# Antibody variants against an ASCH domain-containing protein

The target is an ASCH domain-containing protein from Pseudomonadota, with residues cited unprefixed: MAVFFAKAISKDEASDAIVVSFGREWLKKIKEKEVSLVIRRRAPVKIEPRLMYMHFNYPYGAICARAKIESLEKISLNTALENAEQLSLTKEEISQYFGVLDDIYCYKVSGIVFSKKPITTSEFNSRLKYHPPQSFIVLSIKATIVLNEMWADVAAKAELYRD

The starting antibody Fv, with heavy (H:) and light (L:) chains each numbered sequentially: VH: EVQLVQSGAEVKKPGSSVKVSCKASGYIFRGYDINWVRQAPGQGLEWMGEIKTYDGETFYAQKFQGRVTITADKSTSTAYMELSSLRSEDTAVYYCARPNIVLAFLGALVYWGQGTTVTVSS VL: DIQMTQSPSSLSASVGDRVTITCRISENIKNYLAWYQQKPGKAPKLLIYAASKLADGVPSRFSGSGSGTDFTLTISSLQPEDFATYYCQHGRKTPLTFGQGTKLEIK

Folding the sequences together gives this model.
Amino acid sequence: MAVFFAKAISKDEASDAIVVSFGREWLKKIKEKEVSLVIRRRAPVKIEPRLMYMHFNYPYGAICARAKIESLEKISLNTALENAEQLSLTKEEISQYFGVLDDIYCYKVSGIVFSKKPITTSEFNSRLKYHPPQSFIVLSIKATIVLNEMWADVAAKAELYRD
Amino acid sequence: EVQLVQSGAEVKKPGSSVKVSCKASGYIFRGYDINWVRQAPGQGLEWMGEIKTYDGETFYAQKFQGRVTITADKSTSTAYMELSSLRSEDTAVYYCARPNIVLAFLGALVYWGQGTTVTVSS
Amino acid sequence: DIQMTQSPSSLSASVGDRVTITCRISENIKNYLAWYQQKPGKAPKLLIYAASKLADGVPSRFSGSGSGTDFTLTISSLQPEDFATYYCQHGRKTPLTFGQGTKLEIK
């Protein structure tokens, strides 16, 4: 006899928080300019992300910011190239990163908050067995709870970096 | 691929109300301005209003203020336009439309529904 | 409200012709102008946004120019499928408004 399985929410289930990796130059760029659009080759397909933790690559190797995700949509390479300034990129940067791809995933983000202290990979590993993503990672509910707690300890007040 | 599919044609009497639905499919619905544009027979395009689906803020053309209500249901990815106190002059095709994520600040409408014909007659 | 005036209101042209349609606006809207094509019984289709940028899938014979208050849509070599009504639209602020339309007919 087949047994009916009732699904329960566990701490290992995917949450609506993601970590997205950025090159080193983006920390300064985001601090100096109101960035609202973030483009990537890939995006989550099974969940609707609502919170983006922003990881900055070497030399930082750390989460230094987070933002609310307002929306996520595919755009064409042509749309990206024609609107490079609004994406805070050059046409050359878009061409080099996305090549001949026809579709690009675009996040609209808001309310970027910078941490007072970075949350480093070693701090992650002291609490969770996570590695920095190559592009993005969807956090489990357990990992989100832990990261939210670490974030509360290090968040700068929003007023410092919007300008 | 983003698609906007509208509810079917309606025949209404003067003084009644009509509620047209616009269901979005494709990637994520919740972040974009849904605009409503109508076109009377043989006439041009007329913008009625918009809703910002992020926070639900609405903006209406003055001509429709007080008669139009635009709403959205994020759980079903559906926007609605309700027009009350219908007159024969409200006979038109009603479109929903939205920008893509990059073009929202320009107000350029990329995706259009198929249109809903509303006929107001005695 | 921002007033938008298209010229001409209608136009007859032959396949292969160069066609120019203008849109004049009552105040400076920078480059917040879009052009749409509409065929009978169909929804409008975005052709040009930001005054001069070509929308996806639009043939390169379409181009837009202008800024501020005077804008132009050009079709460099008219094709049979280009016979339609054309609308300009500003997105500078709410309310959005459309021009009255230009009907392009085959001669």

All structures and binding effects here come from computational prediction, not laboratory testing.

## Variant 1

Q: How does D to S at position L:56, in CDR-L2, change binding?

A: It sharply erodes predicted binding. L:D56 hydrogen-bonds to target S76 and N78, whereas the variant finds no reliable pose. Serine may lack the reach or charge to hold both. The starting design remains the current lead.

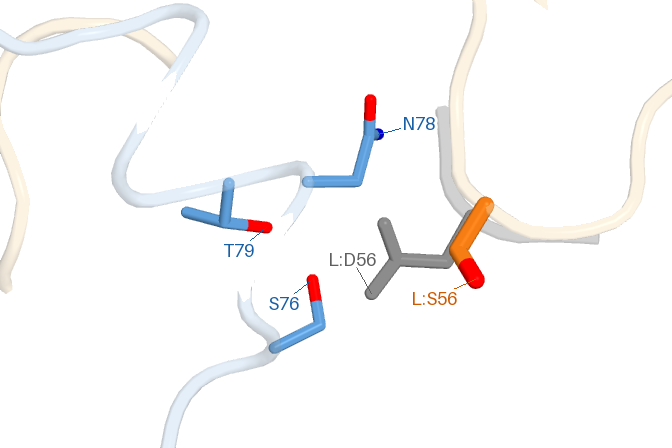
D to S at L:56 near S76, N78 and T79, overlaid on the earlier pose, with the old side chain gray, the new orange and target residues blue. Each close-up shows one of several predicted models, with close polar atoms joined by dashes; only those that persist from model to model count as bonds in the text.

## Variant 2

Q: What is the expected effect of D to L at position L:56?

A: It is expected to diminish binding greatly, and is discarded. The model cannot place this antibody with confidence. Leucine is roughly aspartate's size, but its nonpolar side chain cannot hydrogen-bond to S76 or N78, suggesting that size alone is insufficient.

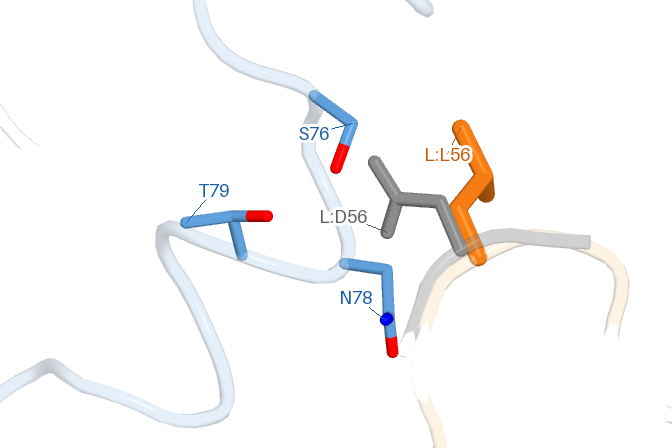
D to L at L:56 near S76, N78 and T79, overlaid on the earlier pose.

## Variant 3

Q: If the binder carried D to N at position H:33, in CDR-H1, would binding get stronger?

A: No, it is predicted to weaken greatly, so the current lead stands. The replacement removes a negative charge, and no dependable pose emerges. H:D33 has no persistent target contact, so the contacts do not explain this.

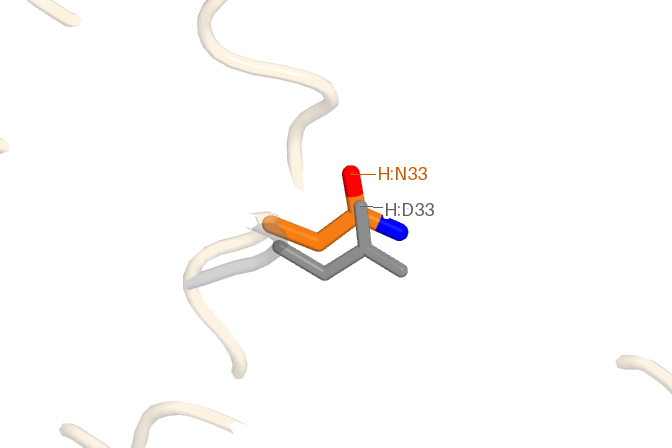
D to N at H:33, overlaid on the earlier pose, with no target residue close enough to draw.

## Variant 4

Q: Assume Y to M at position H:27, N to R at H:100 and V to L at H:102. Is binding predicted to drop?

A: Yes, steeply, and none is kept. In CDR-H1, H:Y27 rests against E73. In CDR-H3, H:N100 grazes E73 and T79, while H:V102 nestles against I75, T79 and N83, its backbone bonding to Q86. The variant's placement is uncertain. Larger CDR-H3 side chains may crowd the site, but we cannot separate the replacements.

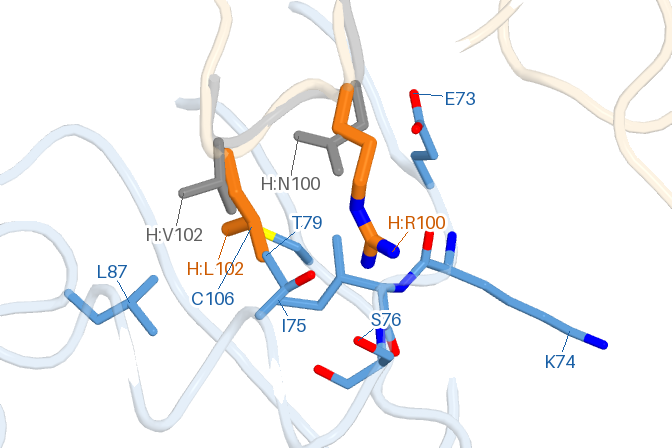
V to L at H:102 and N to R at H:100 near E73, I75 and T79, overlaid on the earlier pose.

## Variant 5

Q: True or false: A to H at position L:55, in CDR-L2, changes binding very little.

A: False; predicted binding improves, and this becomes the current lead. Alanine has no lasting target contact, and histidine only brushes N78. Elsewhere, H:F29 gains a backbone-to-backbone hydrogen bond with L72, while H:Y32 loses its bond to S71. The benefit may come indirectly, from a shift in how the antibody sits.

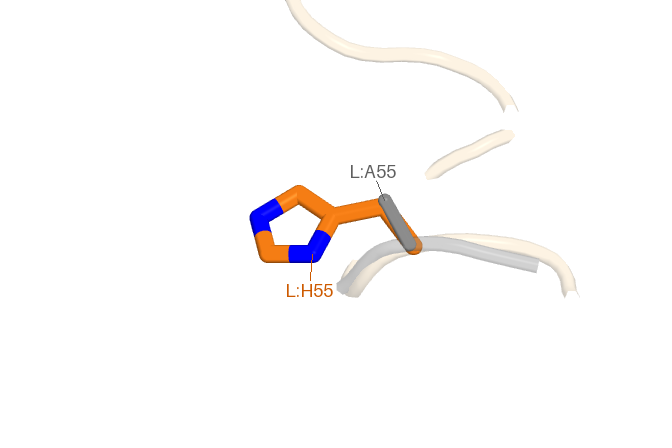
A to H at L:55, with no target residue close enough to draw.

## Variant 6

Q: Suppose we introduce Y to W at position H:27, Y to N at L:49 and H to N at L:55. What happens to binding?

A: Predicted binding decreases sharply, and the current lead stays. H:Y27 now lies against V45, K74 and Y105; the bulkier tryptophan meets L72 and E73 instead. Framework residue L:Y49 hydrogen-bonds to N83, which the shorter asparagine hardly reaches, and L:N55 loses touch with N78. Backbone bonds from H:F29 to L72 and H:V102 to Q86 also disappear. No single replacement can be blamed.

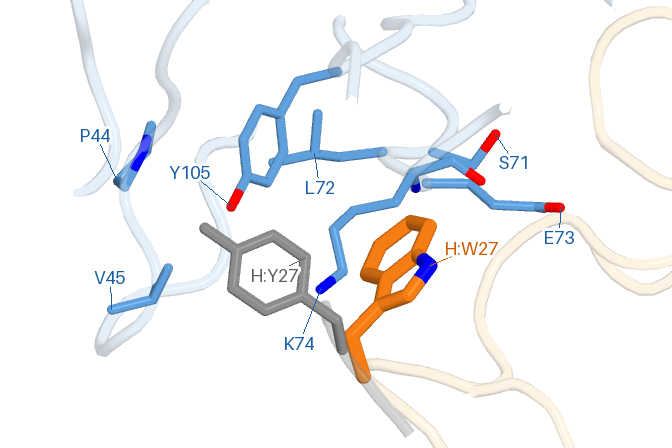
Y to W at H:27 near V45, L72, E73, K74 and Y105.

## Variant 7

Q: How do I to T at position H:28, N to S at H:100 and V to L at H:102 change binding?

A: Together they severely erode predicted binding and are dropped. H:I28, in CDR-H1, only skims L72 and E73, and H:N100 is similarly peripheral, whereas H:V102 fits against I75, T79 and N83. With the first two side chains smaller and the third larger, no convincing complex forms. Their individual effects are unresolved here.

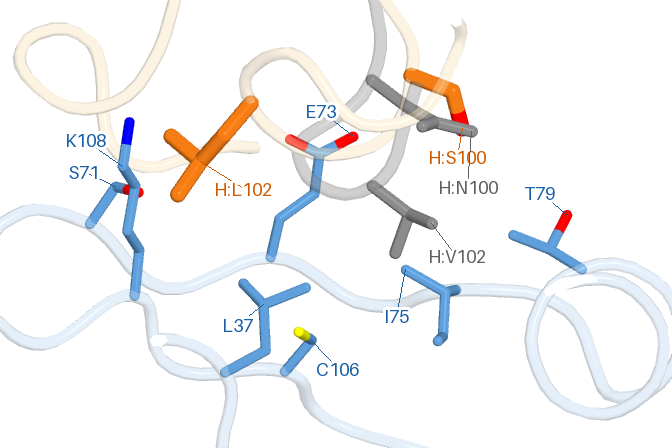
V to L at H:102 and N to S at H:100 near E73, I75 and T79, overlaid on the earlier pose.

## Variant 8

Q: What is the expected effect of V to E at position H:102 alone?

A: It is expected to diminish binding drastically, and is not kept. Valine's compact, nonpolar side chain sits against I75, T79 and N83; with glutamate, the pose is unresolved. A longer, charged group is probably costly to bury beside I75.

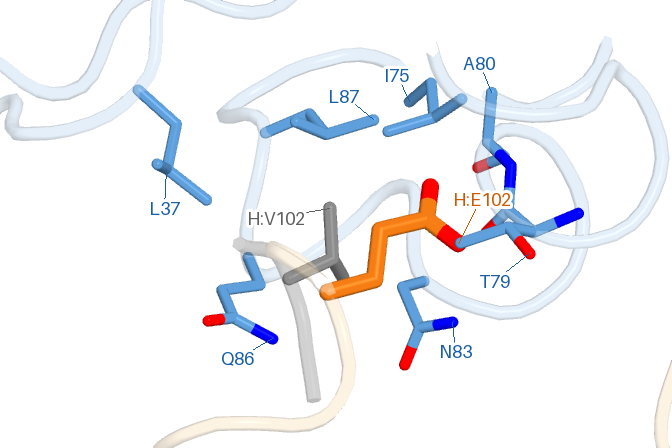
V to E at H:102 near I75, T79, N83 and Q86, overlaid on the earlier pose.

## Variant 9

Q: With only N to S at position H:100, would binding get stronger?

A: No, it would be much weaker in the model, so asparagine stays. No trustworthy pose is found, which the faint contacts of H:N100 with E73 and T79 hardly explain. It may help shape CDR-H3. This replacement alone could account for variant 7, so that result tells us little about leucine at H:102.

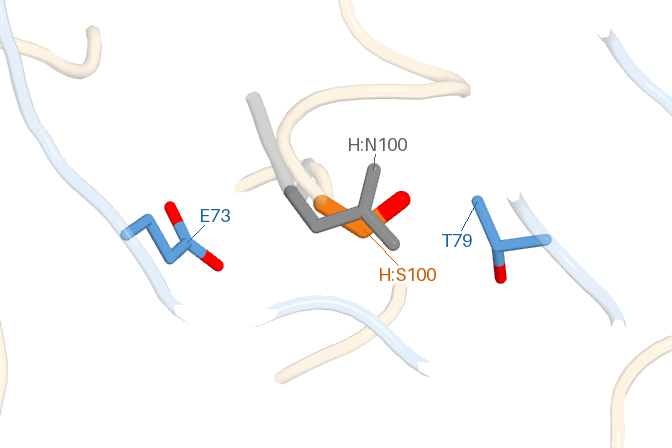
N to S at H:100 near E73 and T79, overlaid on the earlier pose.

## Variant 10

Q: Assume Y to F at position H:27, Y to F at H:54 and D to A at L:56. Is binding predicted to drop?

A: Yes, heavily, leaving the current lead unchanged. Each replacement removes a polar group: from H:Y27 beside V45, K74 and Y105, from H:Y54 in CDR-H2, which grazes E70, and from L:D56. The variant has no settled placement. Losing the bonds to S76 and N78 is a plausible cause, given variants 1 and 2, but is not isolated.

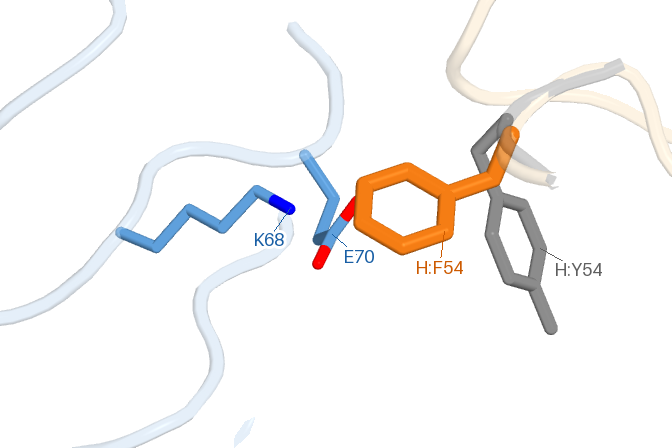
Y to F at H:54 near K68 and E70, overlaid on the earlier pose.

## Variant 11

Q: True or false: F to R at position H:29, in CDR-H1, changes binding very little.

A: False; modelled binding improves, making this the current lead. Phenylalanine offers only its backbone bond with L72. Arginine keeps that, lies against E48 and L72, and hydrogen-bonds to the backbone of V45 and I47. Its long, donor-tipped side chain seems well suited to this loop's carbonyl oxygens. H:Y27 also gains contact with L72 and E73, and the H:R30 backbone bonds to E48.

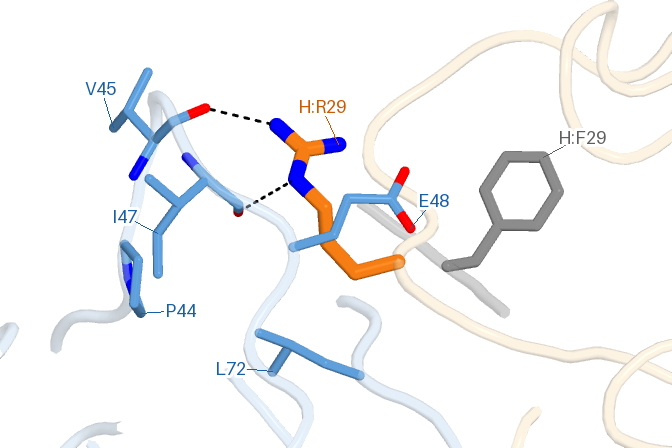
F to R at H:29 near V45, I47, E48 and L72.

## Variant 12

Q: Suppose we introduce Y to E at position L:49. What happens to binding?

A: Predicted binding falls a long way, so tyrosine stays. L:Y49 hydrogen-bonds to N83, on a target helix, but the glutamate variant cannot be reliably positioned. Glutamate is shorter, and its charge may be repelled by nearby E82.

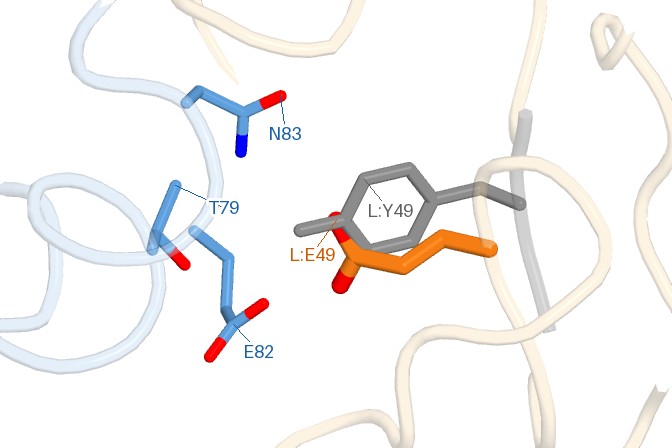
Y to E at L:49 near T79, E82 and N83.

## Variant 13

Q: How does I to H at position H:101, in CDR-H3, change binding?

A: It strongly erodes predicted binding and is set aside. Isoleucine spreads across strand residues S71, E73, C106, Y107 and K108. Histidine keeps the backbone bond to E73, touches E73 and C106, and hydrogen-bonds to S71, but loses Y107 and K108.

Elsewhere, the H:G31 backbone bonds to S71 and H:N100 takes over I75 from H:V102, while H:R29 loses I47 and E48. The new hydrogen bonds apparently cannot make up for a branched, nonpolar side chain's close fit.

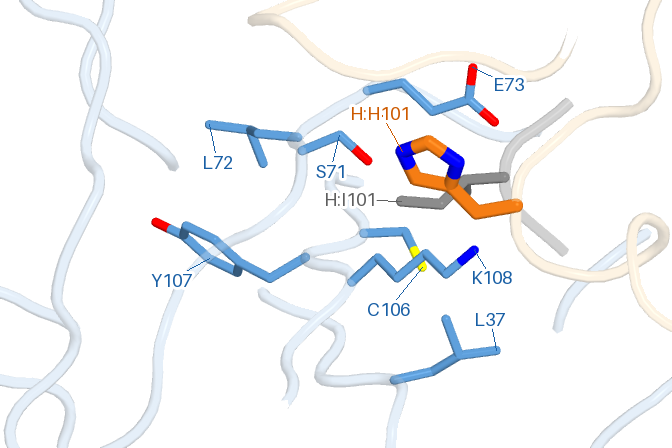
I to H at H:101 near S71, E73, C106, Y107 and K108.

## Variant 14

Q: What is the expected effect of Y to F at position L:49?

A: It is expected to diminish binding greatly, and is not carried forward. Phenylalanine leans against E82 but makes no hydrogen bond to N83. Only the hydroxyl has been removed, which points to that bond as an important part of tyrosine's role.

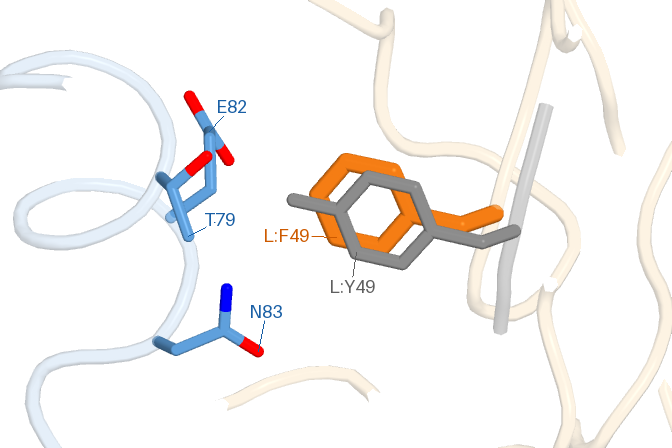
Y to F at L:49 near T79, E82 and N83.

## Variant 15

Q: If CDR-H3 carried R to K at position H:98, F to Y at H:105 and L to I at H:106, would binding get stronger?

A: Yes, it is predicted to, and all three enter the current lead. Lysine preserves arginine's salt bridge with E73. H:Y105 settles against Q86, which phenylalanine only brushed, perhaps because a more polar ring suits glutamine. Neither residue at H:106 consistently touches the target, and H:R30 gains packing with I69. The credit belongs to the combination.

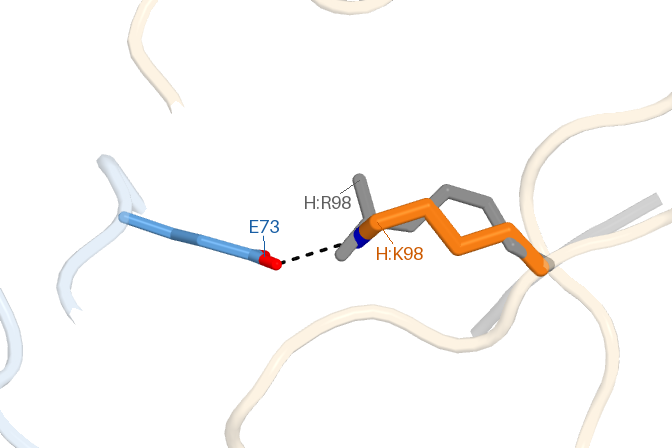
R to K at H:98 beside E73.

## Variant 16

Q: Assume Y to P at position H:27, Y to K at H:54 and Y to H at L:49. Is binding predicted to drop?

A: Yes, by a wide margin, and none is adopted. H:Y27 now hydrogen-bonds to the P44 backbone and lies among P44, L72, E73, K74 and Y105. Proline touches only K74, with which it forms a backbone bond. H:K54 still contacts E70, and L:H49 still bonds to N83. Meanwhile H:R29 loses I47 and P49, and H:R30 its backbone bond to E48. The losses cluster in CDR-H1, implicating proline without proving it responsible.

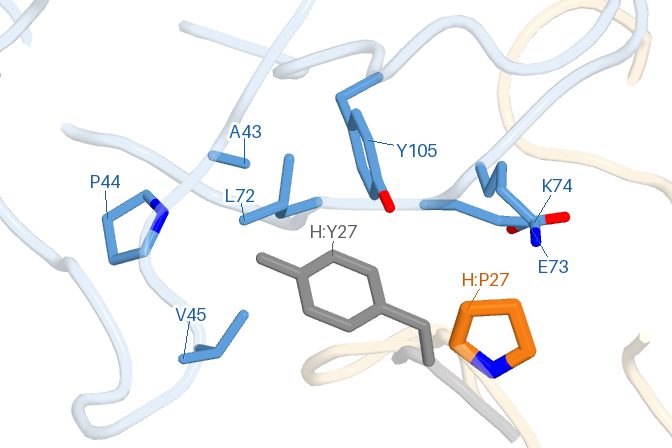
Y to P at H:27 near P44, L72, E73, K74 and Y105.

## Variant 17

Q: True or false: in the current lead, D to N at position H:33 changes binding very little.

A: True; predicted binding stays about level, and aspartate is retained. Neither residue holds a target contact. The same replacement fares far worse in variant 3, so its effect seems to depend on the surrounding design.

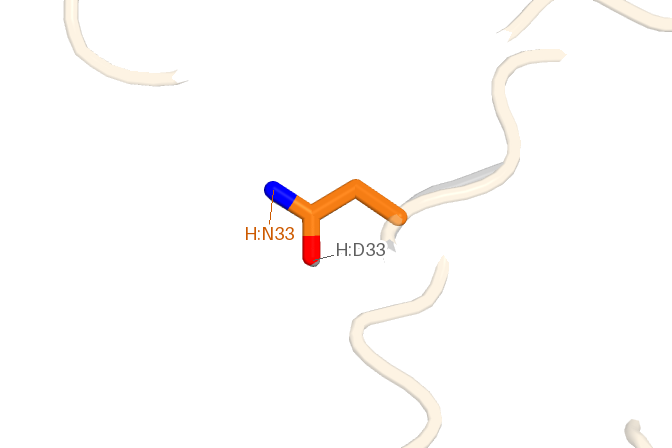
D to N at H:33, with no target residue close enough to draw.

## What the target wants

The best design is variant 15, with a confidently modelled interface and far better predicted binding than the start. It carries L:H55, H:R29, H:K98, H:Y105 and H:I106.

Its sequence: VH: EVQLVQSGAEVKKPGSSVKVSCKASGYIRRGYDINWVRQAPGQGLEWMGEIKTYDGETFYAQKFQGRVTITADKSTSTAYMELSSLRSEDTAVYYCAKPNIVLAYIGALVYWGQGTTVTVSS VL: DIQMTQSPSSLSASVGDRVTITCRISENIKNYLAWYQQKPGKAPKLLIYAASKLHDGVPSRFSGSGSGTDFTLTISSLQPEDFATYYCQHGRKTPLTFGQGTKLEIK

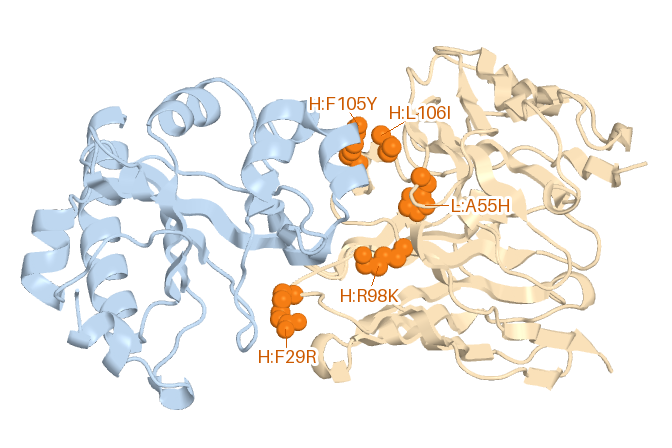
The whole final complex, target pale blue and binder pale orange, with side chains that differ from the start as orange spheres.

In CDR-H1, the predictions favor a long hydrogen-bond donor, arginine, at H:29 to reach the backbone of V45 and I47. Tyrosine at H:27 and arginine at H:30 add broad packing and bonds to the target's backbone, though neither is tested alone.

In CDR-H3, they favor branched, nonpolar side chains: isoleucine at H:101 on the strands, and valine at H:102 beside I75. Asparagine belongs at H:100 despite its faint contacts. A positive charge at H:98 pairs with E73, and tyrosine at H:105 meets Q86.

On the light chain, they favor well-placed polar groups: the L:Y49 hydroxyl for N83 and the L:D56 carboxylate for S76 and N78, with L:K53 against E82 and histidine at L:55.

The predictions argue against removing those hydrogen-bonding groups, putting acid at H:102 or L:49, shortening H:100 to serine, or trading the packing of H:I101 for a polar bond.